# Substitutions in a minibinder against a tetratricopeptide repeat protein

The target is a tetratricopeptide repeat-containing protein from Desulfobacterales.

Target sequence: MEENKAENDAREENKAENSAVGTRLGDLLVQKGIENVETAPYEARIKYLEQENKNLEQKNKDISEKLASLKAVMEQKNDVLSEELAHQKSLIQKMEQEKIGAADSLFKRAVQELKEENYIDAMGMLQAHMIYEPENTKAMINLAVAYAELDYHDRAKKMLHNVLEHDPDNETAKKNLAILNEDQV

Starting binder sequence: ELSPEERKELRRALRIQRMQLRRQLRAEGYSKEDIDALVNGSESPDAQEILSEDDEDDDLFELPPPP

Structure prediction before any mutation:
């Protein structure tokens, strides 16, 4: 509150302040028969500021309503995006499970073909399985066995060496590779 | 009455034996149809039962040793 506004003019001082000083000055002017002569600038300024305060209050209310509306729209958008993301994650998971199921089915079928000594069919199924799981060492070992039984000894050895690159301690791969190396007399 | 582990080892040994016999018959010039008939005819019913058992842990194959 600016006490100094009353200093240049007996009614210049602050408004709360100005009302105390202004009452005193107004009383003095009424006593001298000079009503509202020196209060007219203050009264016009007070009226202007009161109107401006009402305008600002309305603007603040309008802004608050727009902010609430925008917040509601943004929350709705976030909810929709969250639902879309959850749906896409579910589809990806379903696709991965179907892919895993197809790969597992190929491996199990290849094992059954190996048990029935259908090495050509087993080879094809293991090659297809390895498109899905290129680092499955069991599939690599079984593919090497199929290769060896079909007389593809170089391919069998290469596959077993690949197994040992992934799993250097694999006893079955070491045993099969040793057998293949002995078979080349 | 074999333990499950002993039965699994027997199955693996029988598989290797079957693979060796099939290799020998191929080297002698028999057709696949004749090899299938000879191999199946040479195996006891007990051996065939053991070889046909479904064991998920029996999914890894070994080569037969050279002759």
């Amino acid at each position: 509150m600016e006490e100094n506004k009353a200093e240049n003019d007996a009614r210049e001082e602050n408004k709360a302040e100005n009302s105390a000083v202004g009452t005193r000055l107004g009383d003095l002017l009424v006593q001298k028969g000079i009503e509202n002569v020196e209060t007219a600038p203050y009264e016009a300024r007070i009226k202007y500021l009161e109107q401006e305060n009402k305008n600002l209050e309305q603007k603040n209310k309008d802004i608050s309503e727009k902010l609430a509306s925008l917040k509601a729209v943004m929350e709705q958008k976030n909810d929709v995006l969250s639902e879309e993301l959850a749906h896409q994650k579910s589809l990806i998971q379903k696709m991965e499970q179907e892919k895993i199921g197809a790969a597992d089915s190929l491996f199990k079928r290849a094992v059954q073909e190996l048990k029935e000594e259908n090495y050509i069919d087993a080879m094809g199924m293991l090659q297809a399985h390895m498109i899905y799981e290129p680092e499955n060492t069991k599939a690599m070992i079984n593919l090497a066995v199929a290769y060896a039984e079909l007389d593809y000894h170089d391919r069998a050895k290469k596959m077993l060496h690949n197994v040992l690159e992934h799993d250097p301690d694999n006893e079955t791969a070491k045993k099969n590779l040793a057998i293949l190396n002995e078979d080349q007399v | 009455e074999l333990s499950p582990e002993e039965r699994k080892e027997l199955r693996r040994a029988l598989r290797i034996q079957r693979m060796q016999l099939r290799r020998q018959l191929r080297a002698e010039g028999y057709s696949k149809e004749d090899i299938d008939a000879l191999v199946n005819g040479s195996e006891s019913p007990d051996a065939q039962e053991i070889l046909s058992e479904d064991d998920e842990d029996d999914d890894l194959f070994e080569l037969p040793p050279p002759p």

Every structure and binding effect described here is computed rather than measured.

## 1. Position 59

The first candidate changes D to S at position 59. In a binder loop, D59 rests against target F107, V111 and K138, forming a salt bridge with the last. Once serine is introduced, the design becomes a weaker predicted binder and is set aside.

S59 keeps F107 and a backbone hydrogen bond to target N142 but loses V111 and K138, suggesting that aspartate's charge and reach both help. Binder R18 also loses its salt bridge to target E117.

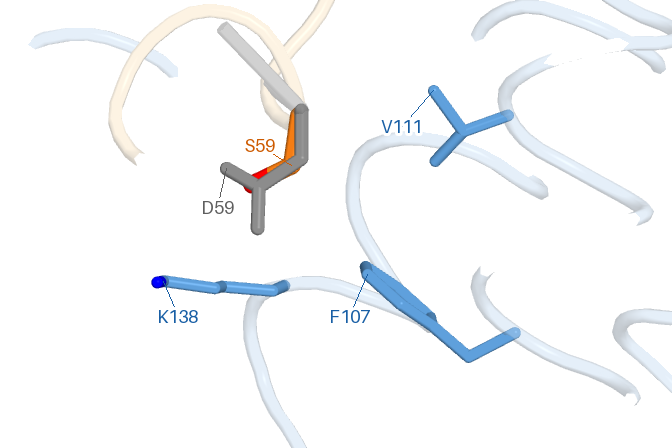
D to S at position 59 beside target F107, V111 and K138, with the old side chain gray, the new orange and target residues blue. Throughout, dashed lines are the polar contacts of just the one model drawn; the description keeps to bonds found in a majority of the models.

## 2. Positions 30 and 56

Y to K at position 30 and E to P at position 56 alter loop residues without lasting target contacts. Should both be adopted, the target is expected to be held more tightly, so this becomes the working design.

Neither new residue engages the target. Proline may restrain the loop, but the contacts do not explain the gain.

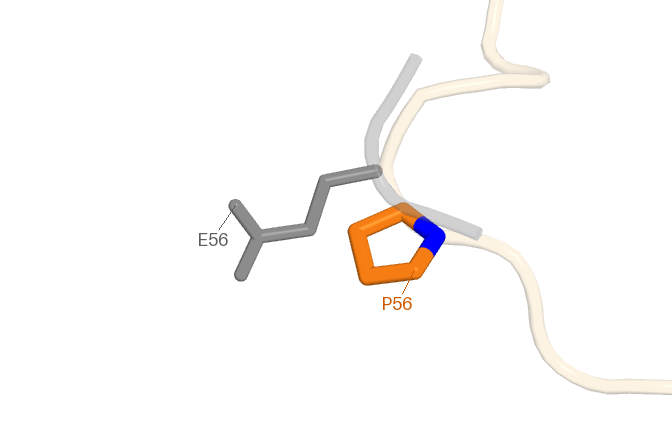
E to P at position 56, with no target residue near enough to draw.

## 3. Position 67

P to K at position 67 replaces the binder's last residue, which has no steady partner. The substitution is predicted to leave binding about unchanged and is not kept. K67 finds no partner either, and the loss of two salt bridges elsewhere has little apparent cost.

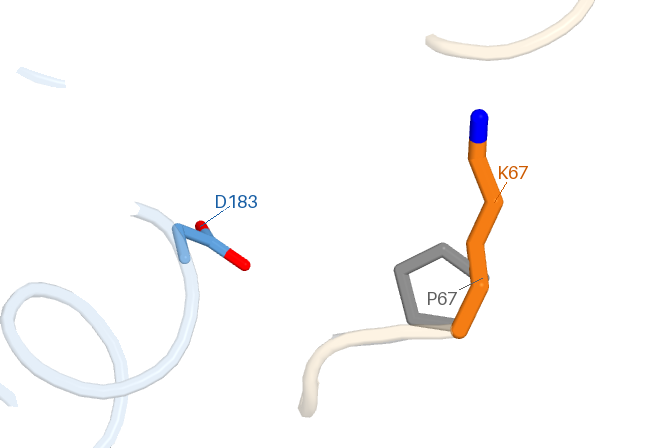
P to K at position 67 near target D183.

## 4. Positions 23, 26 and 63

R to T at position 23 and R to L at position 26 replace first-helix partners of target E149. L to N at position 63 replaces a loop leucine nestled among target V145, A148, N176, I179 and L180. This variant is modelled to engage far less strongly than the working design.

No reliable bound arrangement emerges. Lost charge pairing and a polar amide in a largely nonpolar site could both contribute.

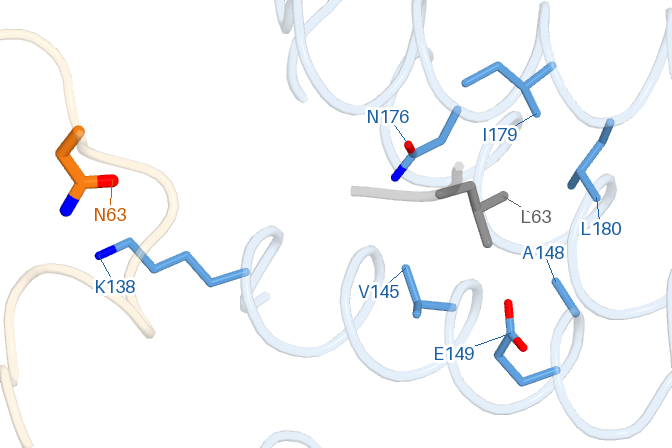
L to N at position 63, overlaid on the earlier pose, among target V145, A148, I179 and L180.

## 5. Positions 19 and 60

M to K at position 19 alters a helix residue lying against target E149, while L to V at position 60 shortens a loop residue touching target K138, I141 and T172. With both in the sequence, predicted affinity is lower.

K19 pairs with E149 and V60 retains leucine's partners, but binder R18 and R23 disengage from target E117 and D183, respectively. The new salt bridge may come at its neighbors' expense.

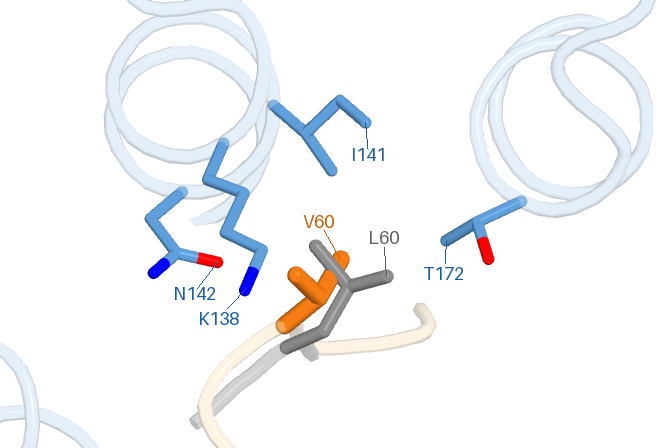
L to V at position 60 beside target K138, I141 and T172.

## 6. Positions 32 and 63

K to R at position 32, a second-helix site grazing target E117 and N118, accompanies L to Q at position 63, in the nonpolar site. The pair makes a weaker predicted binder.

R32 hydrogen-bonds to N118 and the nearby target backbone, but Q63 loses target V145 and A148, and binder F61 loses its backbone bond to target N176. Poorer seating of the loop probably outweighs the added bonds.

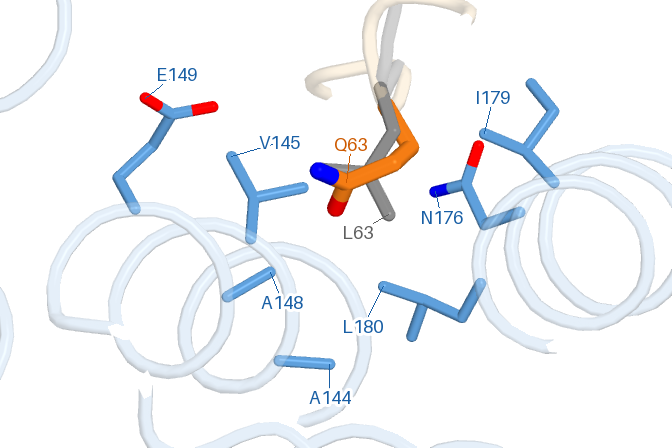
L to Q at position 63 among target V145, A148, N176 and I179.

## 7. Position 63

L to F at position 63 enlarges the residue lying between target V145, A148, I179 and L180. Should it be adopted, the target is expected to be held far more weakly.

The binder can no longer be placed with confidence. Since phenylalanine is also hydrophobic, the site appears to select for size and shape as well.

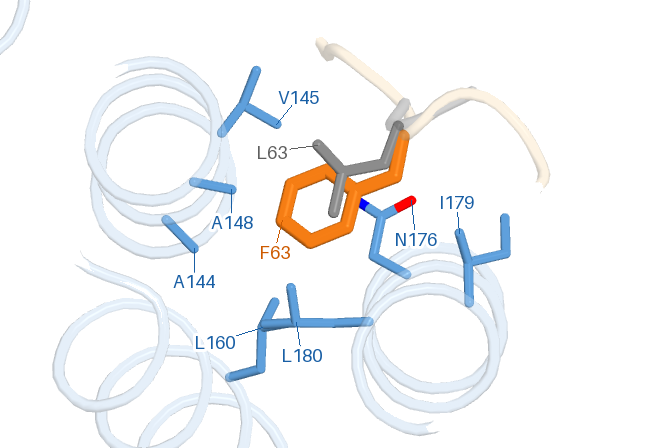
L to F at position 63 among target V145, A148, I179 and L180.

## 8. Positions 12, 16 and 38

R to K at position 12, I to L at position 16 and L to R at position 38 change helical residues lacking persistent target contacts. Together they are predicted to strengthen binding, and all enter the working design.

The new residues also stay clear of the target, yet binder D58 gains a backbone hydrogen bond to target K115, and binder F61 reaches target V111. The benefit may therefore be indirect.

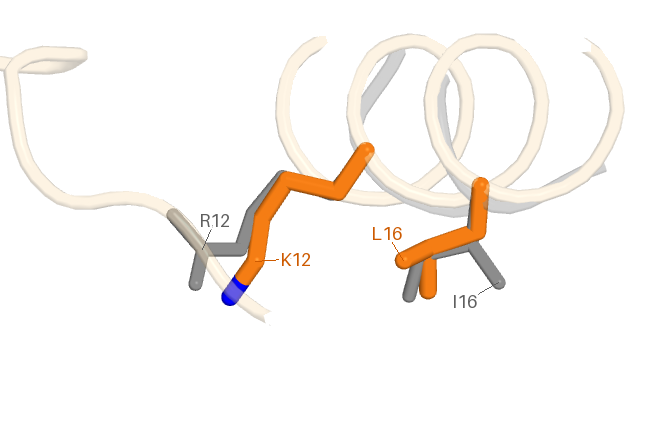
R to K at position 12 and I to L at position 16, with no target residue near enough to draw.

## 9. Positions 61 and 66

F to W at position 61 enlarges a loop ring set against target V111, L114, K115 and V145. P to H at position 66 replaces a residue skimming target I179 and E182. This variant is computed to engage less strongly than the working design.

W61 keeps the same partners and H66 meets target E182 and D183, but binder D58 loses its backbone bond. The larger ring may displace the adjoining loop.

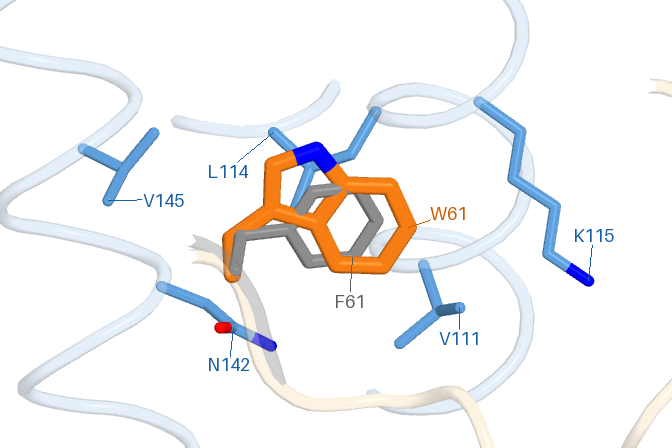
F to W at position 61 against target V111, L114, K115 and V145.

## 10. Positions 22, 61 and 65

R to L at position 22 removes a helical partner of target E117, F to V at position 61 removes the ring, and P to D at position 65 alters a residue brushing target I179. Once all are present, expected affinity is far lower.

The bound geometry is uncertain. Valine plausibly underfills the aromatic site, and leucine cannot form a salt bridge.

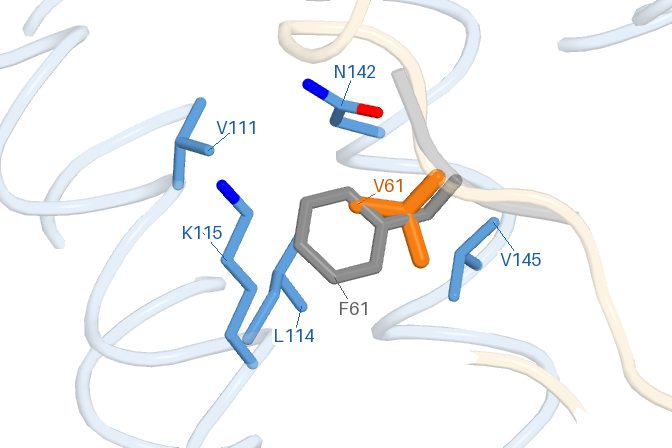
F to V at position 61 beside target V111, L114, K115 and V145.

## 11. Positions 23, 39 and 60

This candidate combines R to H at position 23, V to A at position 39 and L to K at position 60. The old residues respectively pair with target E149, graze E117 and rest against K138, I141 and T172. The design becomes a far weaker predicted binder.

No dependable complex results. Lysine may be repelled by target K138, while mostly neutral histidine is a poor stand-in for arginine.

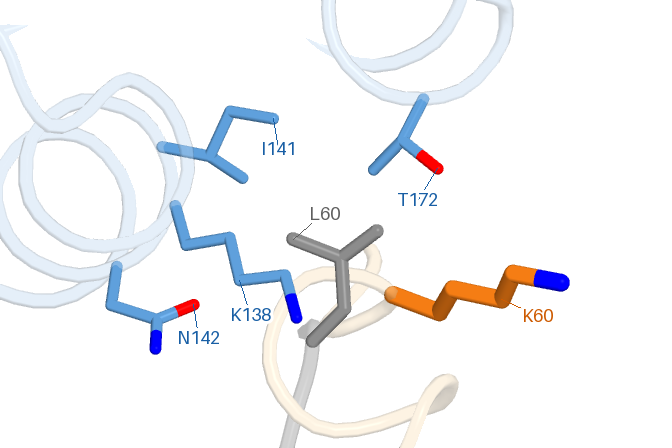
L to K at position 60 near target K138, I141 and T172.

## 12. Position 58

D to Q at position 58 changes the loop residue whose backbone bonds to target K115. With it, the target is expected to be held about equally tightly, so the working design stands. Q58 leans against K115 instead, perhaps an even trade.

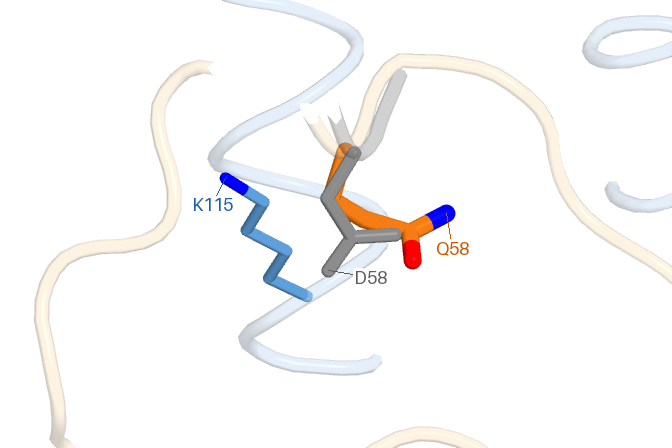
D to Q at position 58 beside target K115.

## 13. Positions 23 and 62

R to Y at position 23 and E to R at position 62 replace salt-bridge partners of target E149 and K175, respectively. The pair is predicted to weaken binding greatly.

New contacts cannot be assigned reliably. Both ion pairs are presumably lost, and R62 would bring positive charge toward K175.

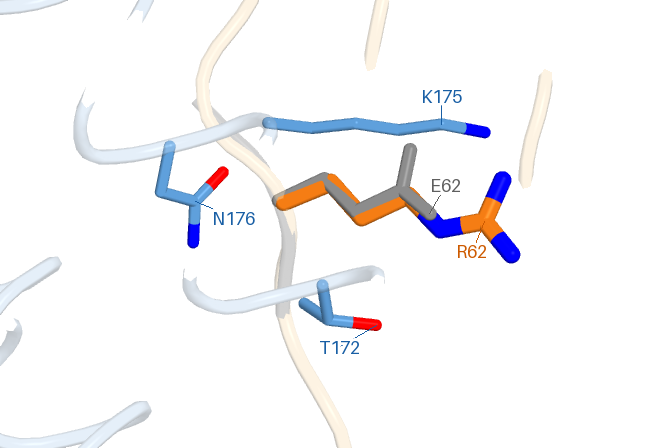
E to R at position 62 near target T172, K175 and N176.

## 14. Position 43

E to T at position 43 removes a charge from a loop residue with no regular target partner. The variant is modelled to engage more strongly than the working design and replaces it. T43 makes no steady contact either, leaving the gain unexplained.

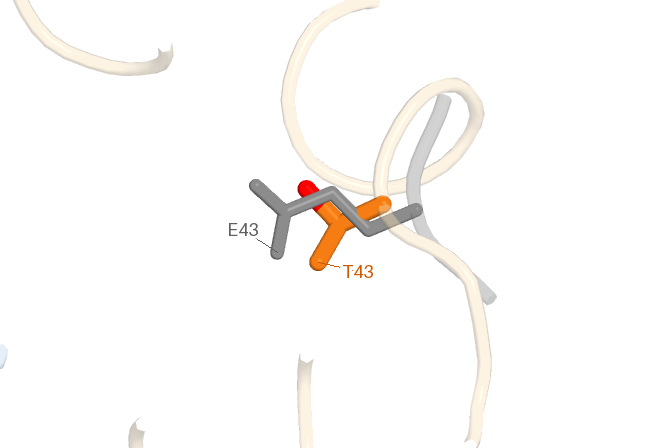
E to T at position 43, with no target residue near enough to draw.

## 15. Positions 23 and 59

R to A at position 23 truncates the partner of target E149 and D183, while D to E at position 59 lengthens that of target K138. With both in place, computed affinity is far lower.

The binder's placement is unresolved. Alanine cannot pair with the acids, and glutamate may fit poorly despite conserving charge.

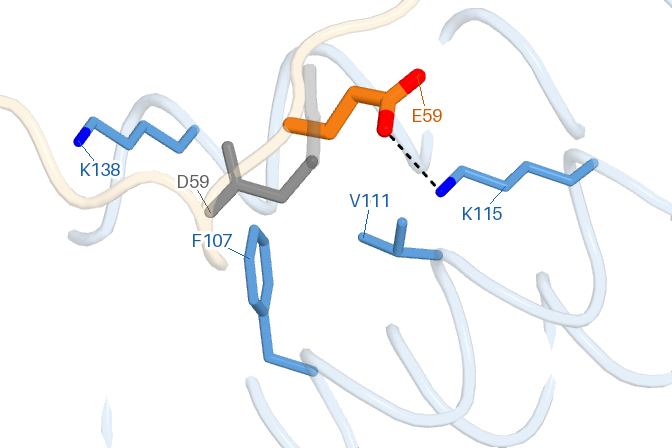
D to E at position 59 beside target F107, V111 and K138.

## 16. Positions 19, 55 and 65

M to N at position 19 changes the residue lying against target E149. D to G at position 55 and P to Y at position 65 alter loop residues that skim target K115 and I179, respectively. Together they yield a much weaker predicted binder.

Without a trustworthy pose, lost methionine packing and a floppier loop remain conjectures.

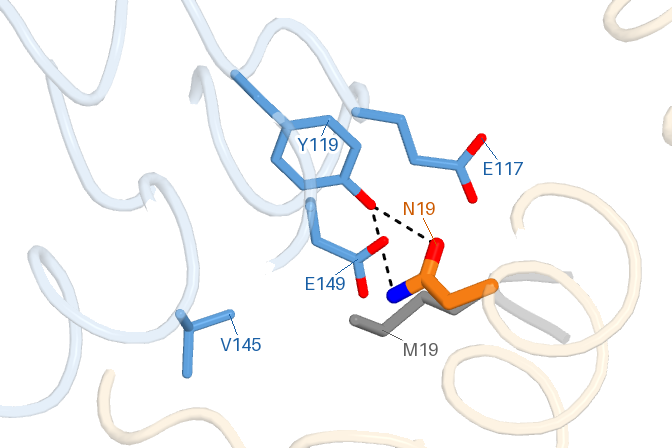
M to N at position 19 near target Y119, V145 and E149.

## 17. Positions 18, 22 and 23

R to D at position 18 and R to K at position 22 change both helical partners of target E117. R to L at position 23 removes the partner of target E149 and D183. Should these be adopted, the target is expected to be held far more weakly.

No convincing complex forms, probably because the helix loses positive charge and presents an acid to an acidic surface.

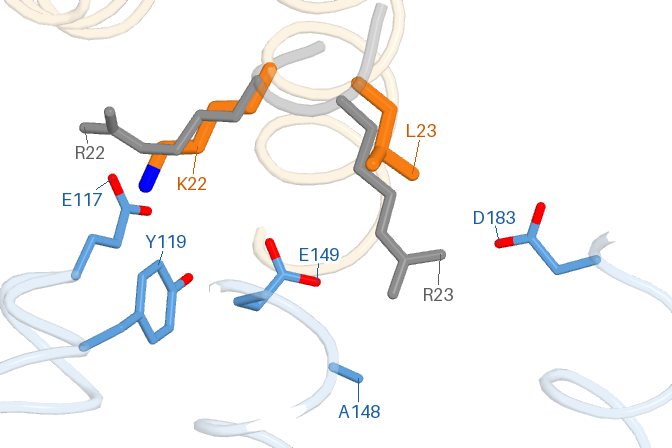
R to L at position 23 and R to K at position 22, overlaid on the earlier pose, near target E117, E149 and D183.

## 18. Positions 60 and 65

L to E at position 60, against target K138, I141 and T172, accompanies P to R at position 65, at the edge of target I179. Binding is predicted to stay about the same, and neither is retained.

E60 keeps leucine's partners and hydrogen-bonds to T172, while R65 settles against I179. Glutamate may be tolerated because its methylenes still pack and its charge suits nearby K138.

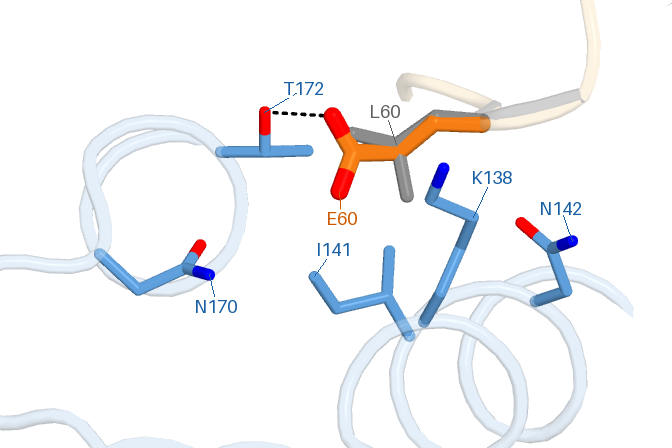
L to E at position 60 beside target K138, I141 and T172.

## What the predictions favor

Candidate 14 is the best design, with far stronger predicted binding than the start. It carries K12, L16, K30, R38, T43 and P56.

Final sequence: ELSPEERKELRKALRLQRMQLRRQLRAEGKSKEDIDARVNGSTSPDAQEILSEDDPDDDLFELPPPP

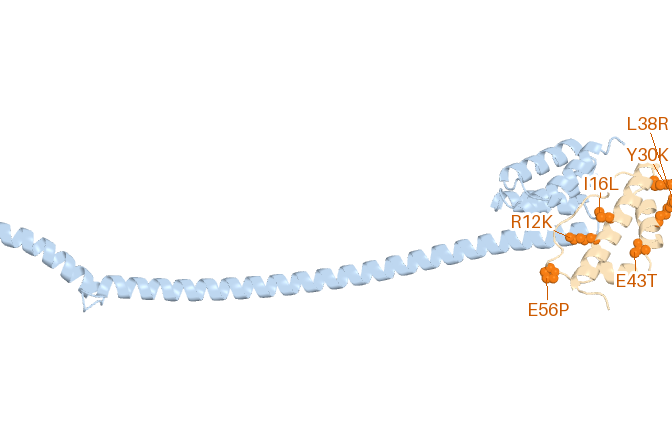
The final complex, with the target pale blue, the binder pale orange and side chains differing from the start as orange spheres.

Every retained substitution lies outside the direct contacts, and the predictions favor preserving binder loop positions 59 to 63. Position 59 suits aspartate beside target K138, and position 63 suits leucine among target V145, A148, I179 and L180. Single substitutions support both preferences. Combined substitutions suggest, less directly, leucine or possibly glutamate at 60, phenylalanine at 61 and an acid at 62 facing target K175.

On the first helix, the favored designs keep M19 and present arginines at 18, 22, 23 and 26 to the target's acidic E117, E149 and D183, although none of these positions is tested alone. The predictions argue against stripping those charges, placing positive side chains at 60 or 62, resizing the ring at 61, or making position 63 polar or aromatic.